Biochemist: The target is an endoglucanase-like protein from Enteropneusta.

Target sequence: MNGWLPGGTVTYTPKGLACRDAWGSLRWAGNSAALAVIASHYGLRAPAYRNFAKSQLDYILGSSGHSFVVGFGENPPTRPHHRGSSCPVLTEKCTNSNSFNYDGANHHLLRGAMVGGPNCSDGWNDNRKDYVKNEVACDYNAGFQTLVAGVQSMILRGILV

Starting binder: SEDEEIEKAYRKMEKEARKFFKKIGEELKEILKNNPDENDPEFPKEMDKLLAKFQSFMEKHGGYDEPFAEYRLRKLLQ

Here is the predicted structure of the unmutated complex.
Amino acid sequence: MNGWLPGGTVTYTPKGLACRDAWGSLRWAGNSAALAVIASHYGLRAPAYRNFAKSQLDYILGSSGHSFVVGFGENPPTRPHHRGSSCPVLTEKCTNSNSFNYDGANHHLLRGAMVGGPNCSDGWNDNRKDYVKNEVACDYNAGFQTLVAGVQSMILRGILV
Amino acid sequence: SEDEEIEKAYRKMEKEARKFFKKIGEELKEILKNNPDENDPEFPKEMDKLLAKFQSFMEKHGGYDEPFAEYRLRKLLQ
């Protein structure tokens, strides 16, 4: 009874994100979508898993109204919770006032980083202090990269409909 | 160029990932064999276990993620 797809135990946000937990919501959706691409290669619910993977990638890249990937898409994050990119230039001391508490975009563009994502109701703000929604991590991007590669492969092969 | 260096590093990581993805595929086949009805309550439990292995692998092998994501997005989005 418990399915990974629409109609199972996984709930979808109003704008279409598969969401099980508000913390790291895009990591879960991205990793699940990447695994669904792999599963579709073995014929396991292939049309449904391909469509699921594409829909989650589209959400991450902006179908909700803004991208969750720094430097890409419409209205991307500009204030990821990331000390290295929030600090000023190397010749200045990095303090809380000029980094964590700075009222502006991070001083350095962490291009390609995916943030943690919205809550299970599409709630997200570009807010460095909200580390649950705005942290970046290598494992967030690892699953995302796999999903992007998988979707790109399906598009090049002409099997995504 | 920087794109060439990123592509070379990606292909090296891809070789490691292929071995893992083959094992994932074998586990997916076993899950389907043992749970032929996807409405079987054991099916989502087995898939969640496999997802945890997938996430653990990505955690371990995520050291090049931001450059690879940016490169792939440029190729996908034009």
């Amino acid at each position: 009874m418990n399915g990974w797809l629409p109609g199972g135990t996984v709930t979808y946000t109003p704008k279409g994100l598969a969401c099980r937990d508000a913390w790291g919501s895009l990591r879960w959706a991205g990793n699940s979508a990447a695994l669904a691409v792999i599963a579709s290669h073995y014929g396991l619910r292939a049309p449904a898993y391909r469509n699921f993977a594409k829909s989650q990638l589209d959400y991450i890249l902006g179908s909700s109204g803004h991208s969750f990937v720094v430097g890409f898409g419409e209205n991307p994050p500009t204030r990821p919770h990331h000390r290295g990119s929030s600090c000023p230039v190397l010749t200045e001391k990095c303090t809380n006032s000029n980094s964590f508490n700075y009222d502006g975009a991070n001083h350095h563009l962490l291009r390609g980083a995916m943030v943690g994502g919205p809550n299970c109701s599409d709630g997200w703000n570009d807010n460095r202090k909200d580390y649950v929604k705005n942290e970046v991590a290598c494992d967030y991007n690892a699953g995302f990269q796999t999903l992007v590669a998988g979707v790109q492969s399906m598009i090049l092969r002409g099997i995504l409909v | 160029s920087e794109d060439e260096e990123i592509e070379k590093a990606y292909r090296k990581m891809e070789k490691e990932a292929r071995k893992f993805f083959k094992k994932i595929g074998e586990e997916l086949k076993e899950i389907l064999k043992n749970n032929p009805d996807e409405n079987d309550p054991e099916f989502p439990k087995e898939m969640d276990k496999l997802l945890a292995k997938f996430q653990s692998f990505m955690e371990k092998h995520g050291g090049y993620d931001e450059p690879f994501a940016e490169y792939r997005l440029r190729k996908l989005l034009q």

Structural biologist: All structures and binding effects here are model predictions, so experiments might show otherwise.

Biochemist: What does Phe68Ser do in the binder's third helix?

Structural biologist: It is predicted to diminish binding. Phe68 only grazes the target's Gln145, yet with serine the model finds no reliable binding position. That faint contact hardly explains the loss.

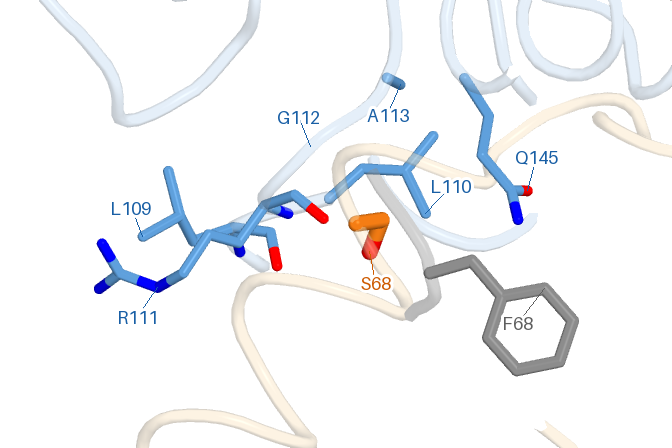
Phe68Ser, overlaid on the earlier pose near target Arg111 and Gln145, with the old side chain gray, the new orange and target residues blue. Each close-up shows one of several predicted models, with close polar atoms joined by dashes; the discussion ignores those that don't recur across predictions.

Biochemist: And Phe54Leu, in the second helix?

Structural biologist: Predicted binding diminishes. The ring rests against target Asn31, Ala34 and Ile38, while the leucine design cannot be placed with confidence. Leucine may be too small to span that surface.

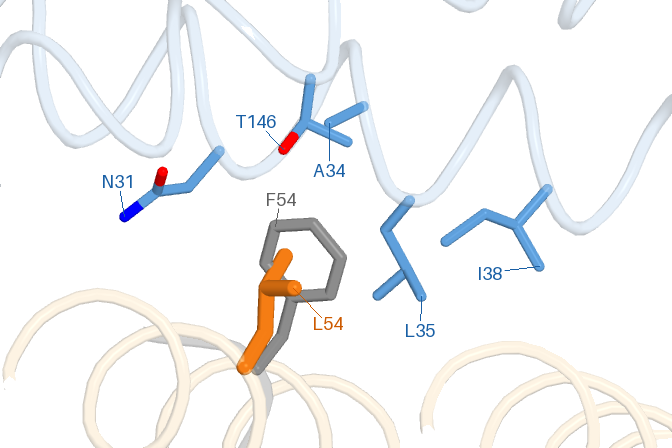
Phe54Leu beside target Asn31, Ala34 and Ile38.

Biochemist: What about Leu32Phe, in the first helix?

Structural biologist: This swap is predicted to boost binding and becomes the reference. Leucine touches only target Leu44, whereas phenylalanine also reaches Arg45 and Tyr49, probably burying more surface.

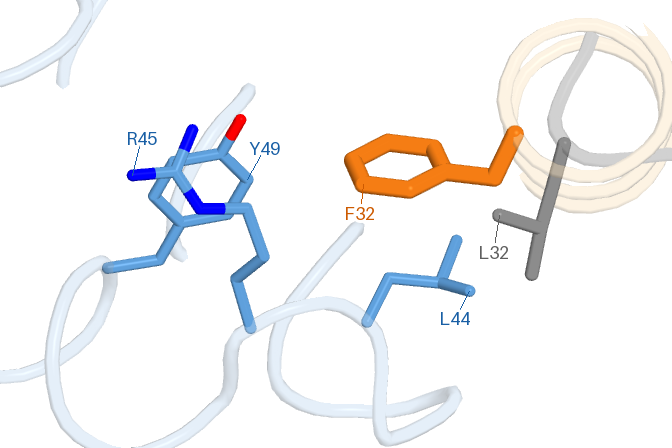
Leu32Phe with target Leu44, Arg45 and Tyr49.

Biochemist: Suppose we combine Leu51Ala, Asp65Val and Glu66Met.

Structural biologist: Together they diminish predicted binding. Alanine gives up leucine's contacts with target Trp28, Asn31 and Leu35, touching Trp4 instead. Valine meets target Ala142, and methionine trades Leu110 and Gly112 for Cys138 and Asn141. The swaps' separate effects are unclear.

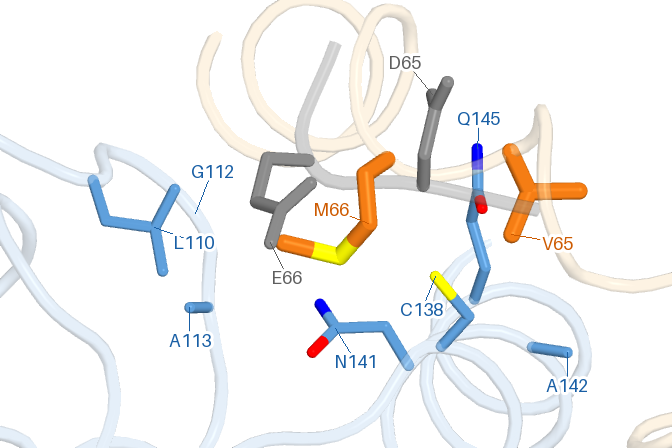
Glu66Met and Asp65Val near target Ala113, Asn141 and Ala142.

Biochemist: How does Phe32Ile compare?

Structural biologist: It is expected to diminish binding sharply. Like the original leucine, isoleucine reaches only target Leu44, losing Arg45 and Tyr49. The ring's reach seems to matter more than hydrophobicity alone.

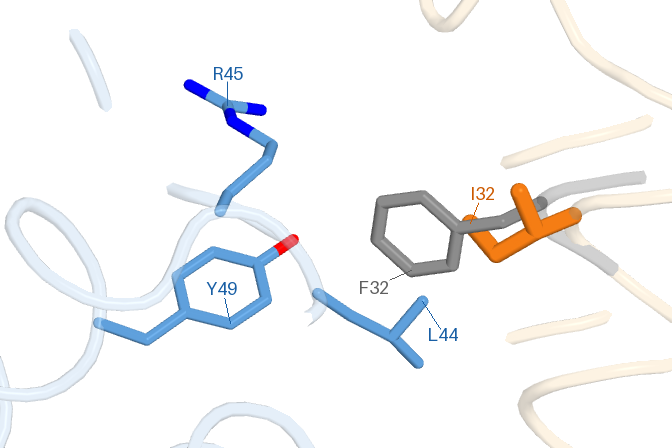
Phe32Ile with target Leu44, Arg45 and Tyr49.

Biochemist: What happens with Phe21Asn, in the first helix?

Structural biologist: The model predicts a boost in binding, making this the reference. Asparagine keeps the contact with target Ile38 but lets go of Thr146, while binder Arg72 gains contact with target Gln145. A smaller polar residue may let the helices settle differently.

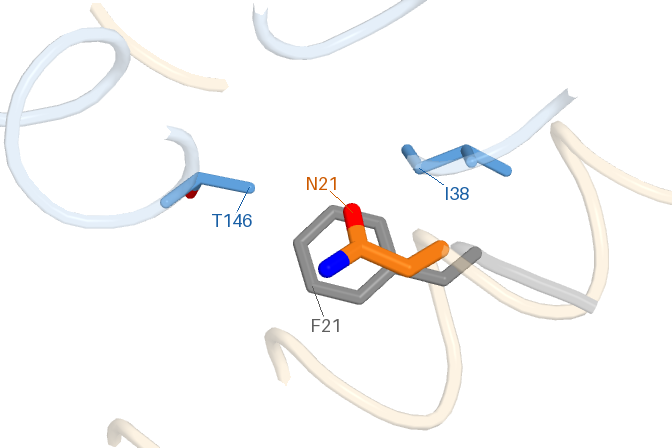
Phe21Asn beside target Ile38 and Thr146.

Biochemist: And Leu51Ile, Arg72Gln and Leu73Trp together?

Structural biologist: Predicted binding diminishes greatly. Isoleucine retains only target Leu35, and glutamine loses arginine's contacts with Val148 and Ala149. Tryptophan gains target Val69 and Gly112 but loses Val148. Its bulk may displace neighbors, though any of the three could be responsible.

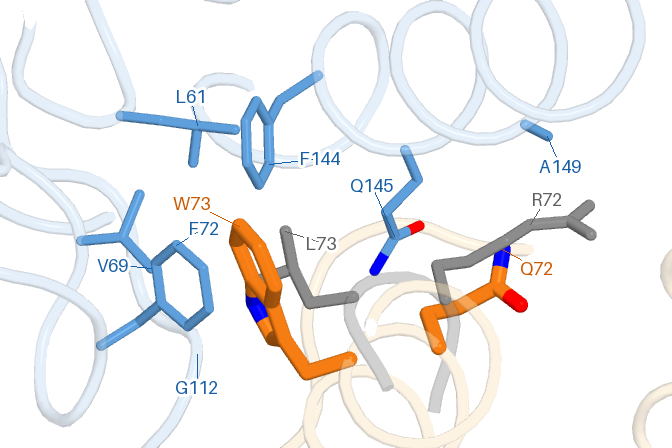
Leu73Trp and Arg72Gln near target Val69, Phe72, Phe144 and Gln145.

Biochemist: What does Asp65Val do alone, in the loop before the third helix?

Structural biologist: It is predicted to diminish binding markedly. Aspartate just brushes target Asn141. Valine settles against Ala142 and Gln145, but binder Tyr64 loses those same partners, and binder Glu66 loses target Ala113. The new contacts apparently come at the neighbors' expense.

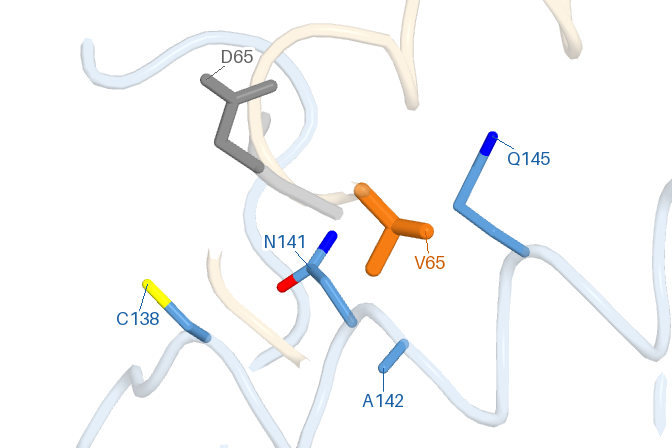
Asp65Val near target Asn141, Ala142 and Gln145, with the old binder overlaid on the new pose.

Biochemist: How about Phe54Gln?

Structural biologist: Modelled binding is greatly diminished. In this reference the ring lies against target Asn31, Ala34 and Thr146, a surface glutamine only skims. Binder Glu59 also loses its salt bridge to target Arg27. With the leucine result, this suggests a need for a broad aromatic face.

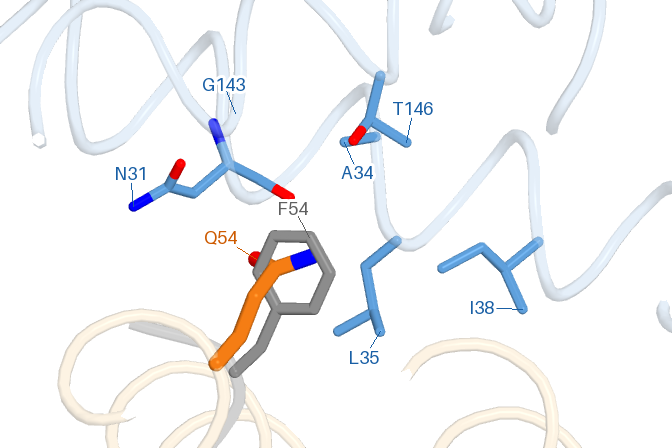
Phe54Gln among target Asn31, Ala34, Ile38 and Thr146.

Biochemist: And Phe68Ala?

Structural biologist: This should diminish binding substantially, according to the model. The ring now rests on target Gln145, while alanine makes no lasting contact. Binder Tyr64 and Glu66 lose packing too, so the ring may brace that loop, which would also fit the serine result.

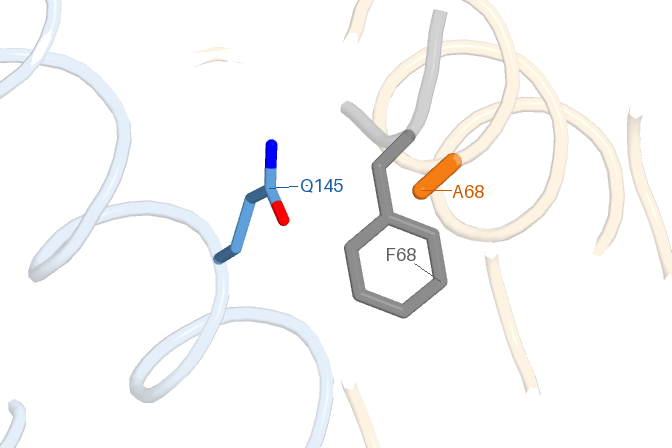
Phe68Ala beside target Gln145.

Biochemist: What comes of Asn39Gly, Gln55Asn and Leu73Val?

Structural biologist: The combination is predicted to diminish binding severely. Binder loop position 39 has no persistent target contact either way. Asn55 gains a hydrogen bond to target Asn31, but Val73 keeps only Phe72 and Phe144, losing Leu61 and Val148. Underfilling that hydrophobic patch is one possible cause.

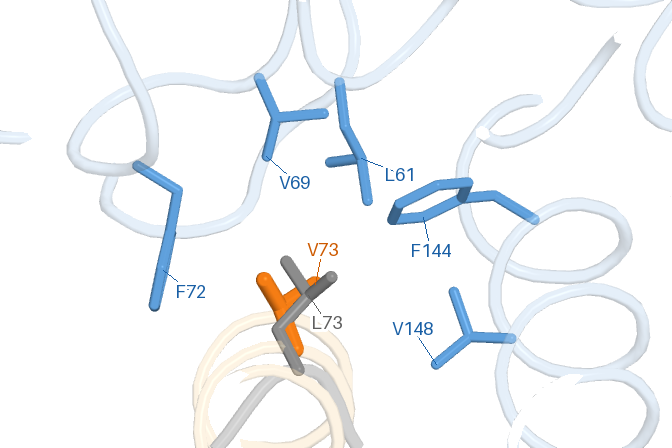
Leu73Val with target Leu61, Phe72, Phe144 and Val148.

Biochemist: What about Leu50Ile, in the second helix?

Structural biologist: Expected binding diminishes steeply. Leucine sits against target Leu35, which isoleucine scarcely reaches. They are the same size, so branching nearer the backbone probably spoils the fit.

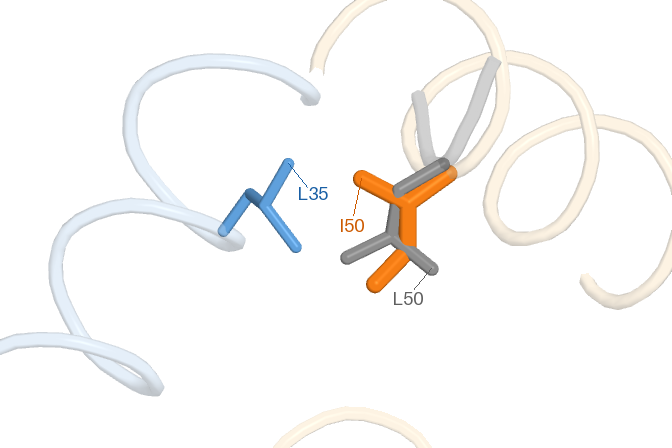
Leu50Ile beside target Leu35.

Biochemist: How does Asn21Leu fare?

Structural biologist: It greatly diminishes predicted binding. The contact moves from target Ile38 to Thr146. Both hydrophobic residues tried here touch Thr146 and trail asparagine, hinting that a compact polar side chain fits better.

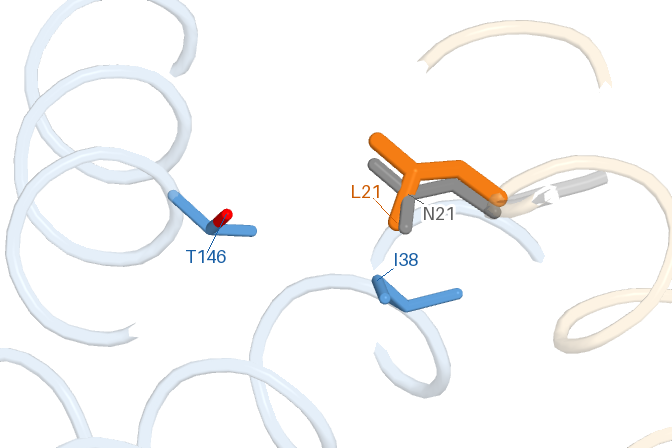
Asn21Leu with target Ile38 and Thr146.

Biochemist: And Asp48Tyr, in the second helix?

Structural biologist: Binding is predicted to diminish considerably. Aspartate hydrogen-bonds to target Trp4 and forms a salt bridge with Arg20. Tyrosine merely leans against both, which apparently cannot replace those polar bonds.

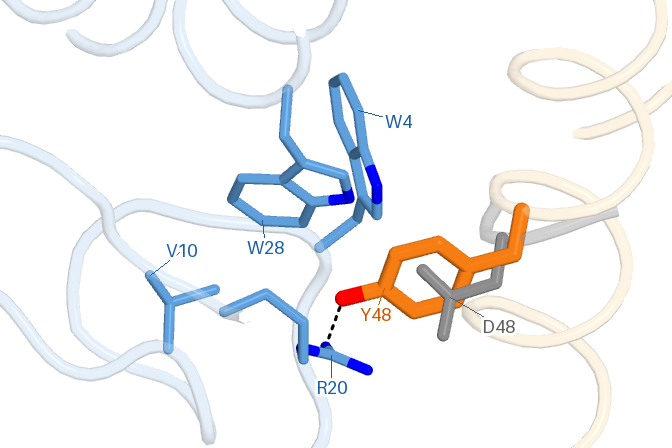
Asp48Tyr near target Trp4 and Arg20.

Biochemist: What do Gln55Glu, Met58Gln and Ala69Thr do together?

Structural biologist: They are predicted to boost binding, and this design becomes the reference. Glu55 adds a salt bridge to target Arg27. Gln58 keeps methionine's contact with target Ala142 and adds hydrogen bonds to Asn31 and Thr146. Thr69 hydrogen-bonds to target Asn141, which alanine only touched, and meets Phe144. These matched polar partners plausibly outweigh binder Asp48's lost salt bridge, though no single swap can be credited.

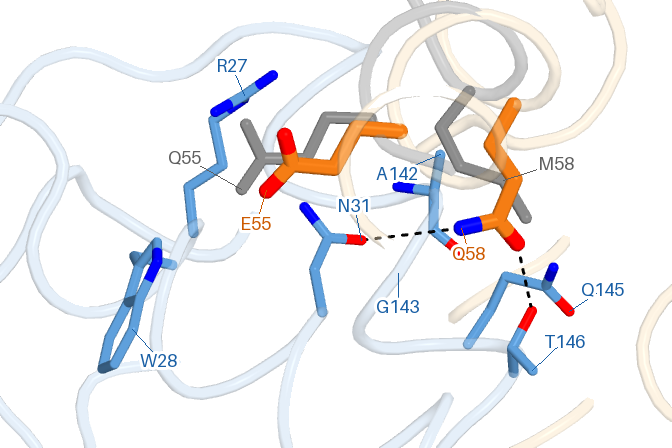
Met58Gln and Gln55Glu near target Arg27, Asn31, Ala142 and Thr146.

Biochemist: And Gly25Leu, Arg72Pro and Lys75Tyr?

Structural biologist: Computed binding diminishes drastically, and no dependable pose emerges. In the reference, Gly25 lies close to target Ile38 and Tyr42, Arg72 hydrogen-bonds to Gln145, and Lys75's backbone bonds to Gln152. Proline could disrupt the third helix and leucine could crowd the first, but their effects cannot be separated.

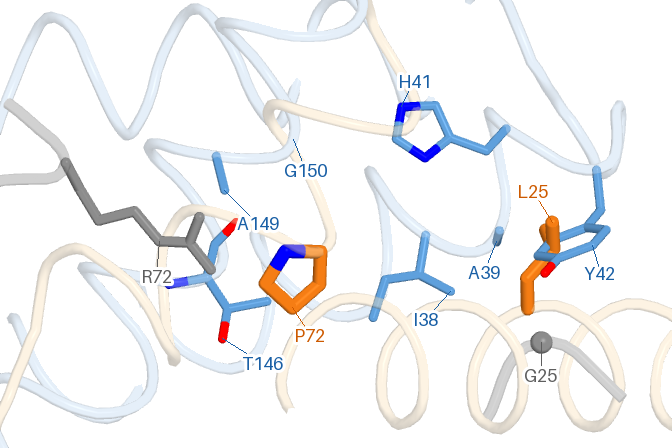
Arg72Pro and Gly25Leu, overlaid on the earlier pose near target Ile38, Tyr42 and Ala149.

Biochemist: Which design is best overall?

Structural biologist: The one carrying Phe21Asn, Leu32Phe, Gln55Glu, Met58Gln and Ala69Thr. Its interface is confidently modelled, and its predicted binding is far better than the starting binder's.

Final sequence: SEDEEIEKAYRKMEKEARKFNKKIGEELKEIFKNNPDENDPEFPKEMDKLLAKFESFQEKHGGYDEPFTEYRLRKLLQ

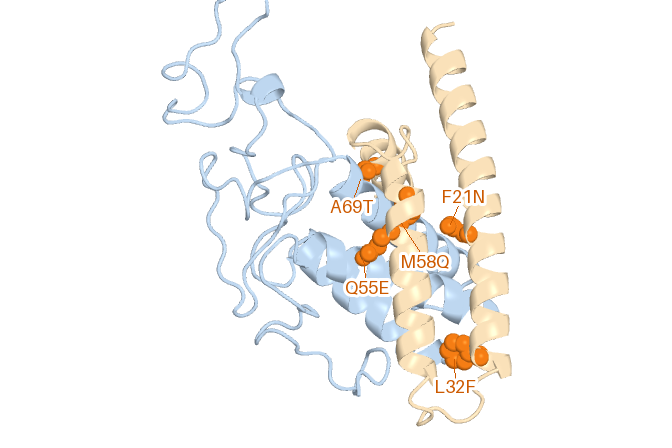
The final complex, with the target pale blue, the binder pale orange and side chains that differ from the start as orange spheres.

Biochemist: So what does this target want from a binder?

Structural biologist: The predictions favor closely fitted hydrophobic side chains with polar partners alongside. The binder's aromatic rings belong at 32, against target Leu44, Arg45 and Tyr49; at 54, against Ala34, Ile38 and Thr146; and at 68, against Gln145. Leucine suits binder position 50, on target Leu35. The best design also keeps Leu51 there and Leu73 on the target's Leu61, Phe72, Phe144 and Val148, though those two are only varied in combinations.

Among the binder's polar residues, the predictions favor asparagine at 21, aspartate at 48 and 65, and Glu55, Gln58 and Thr69 as a set, pairing with target Arg27, Asn31, Thr146 and Asn141. They argue against replacing the rings with smaller side chains, putting isoleucine at 50, or adding hydrophobic bulk at 21, 48 or 65.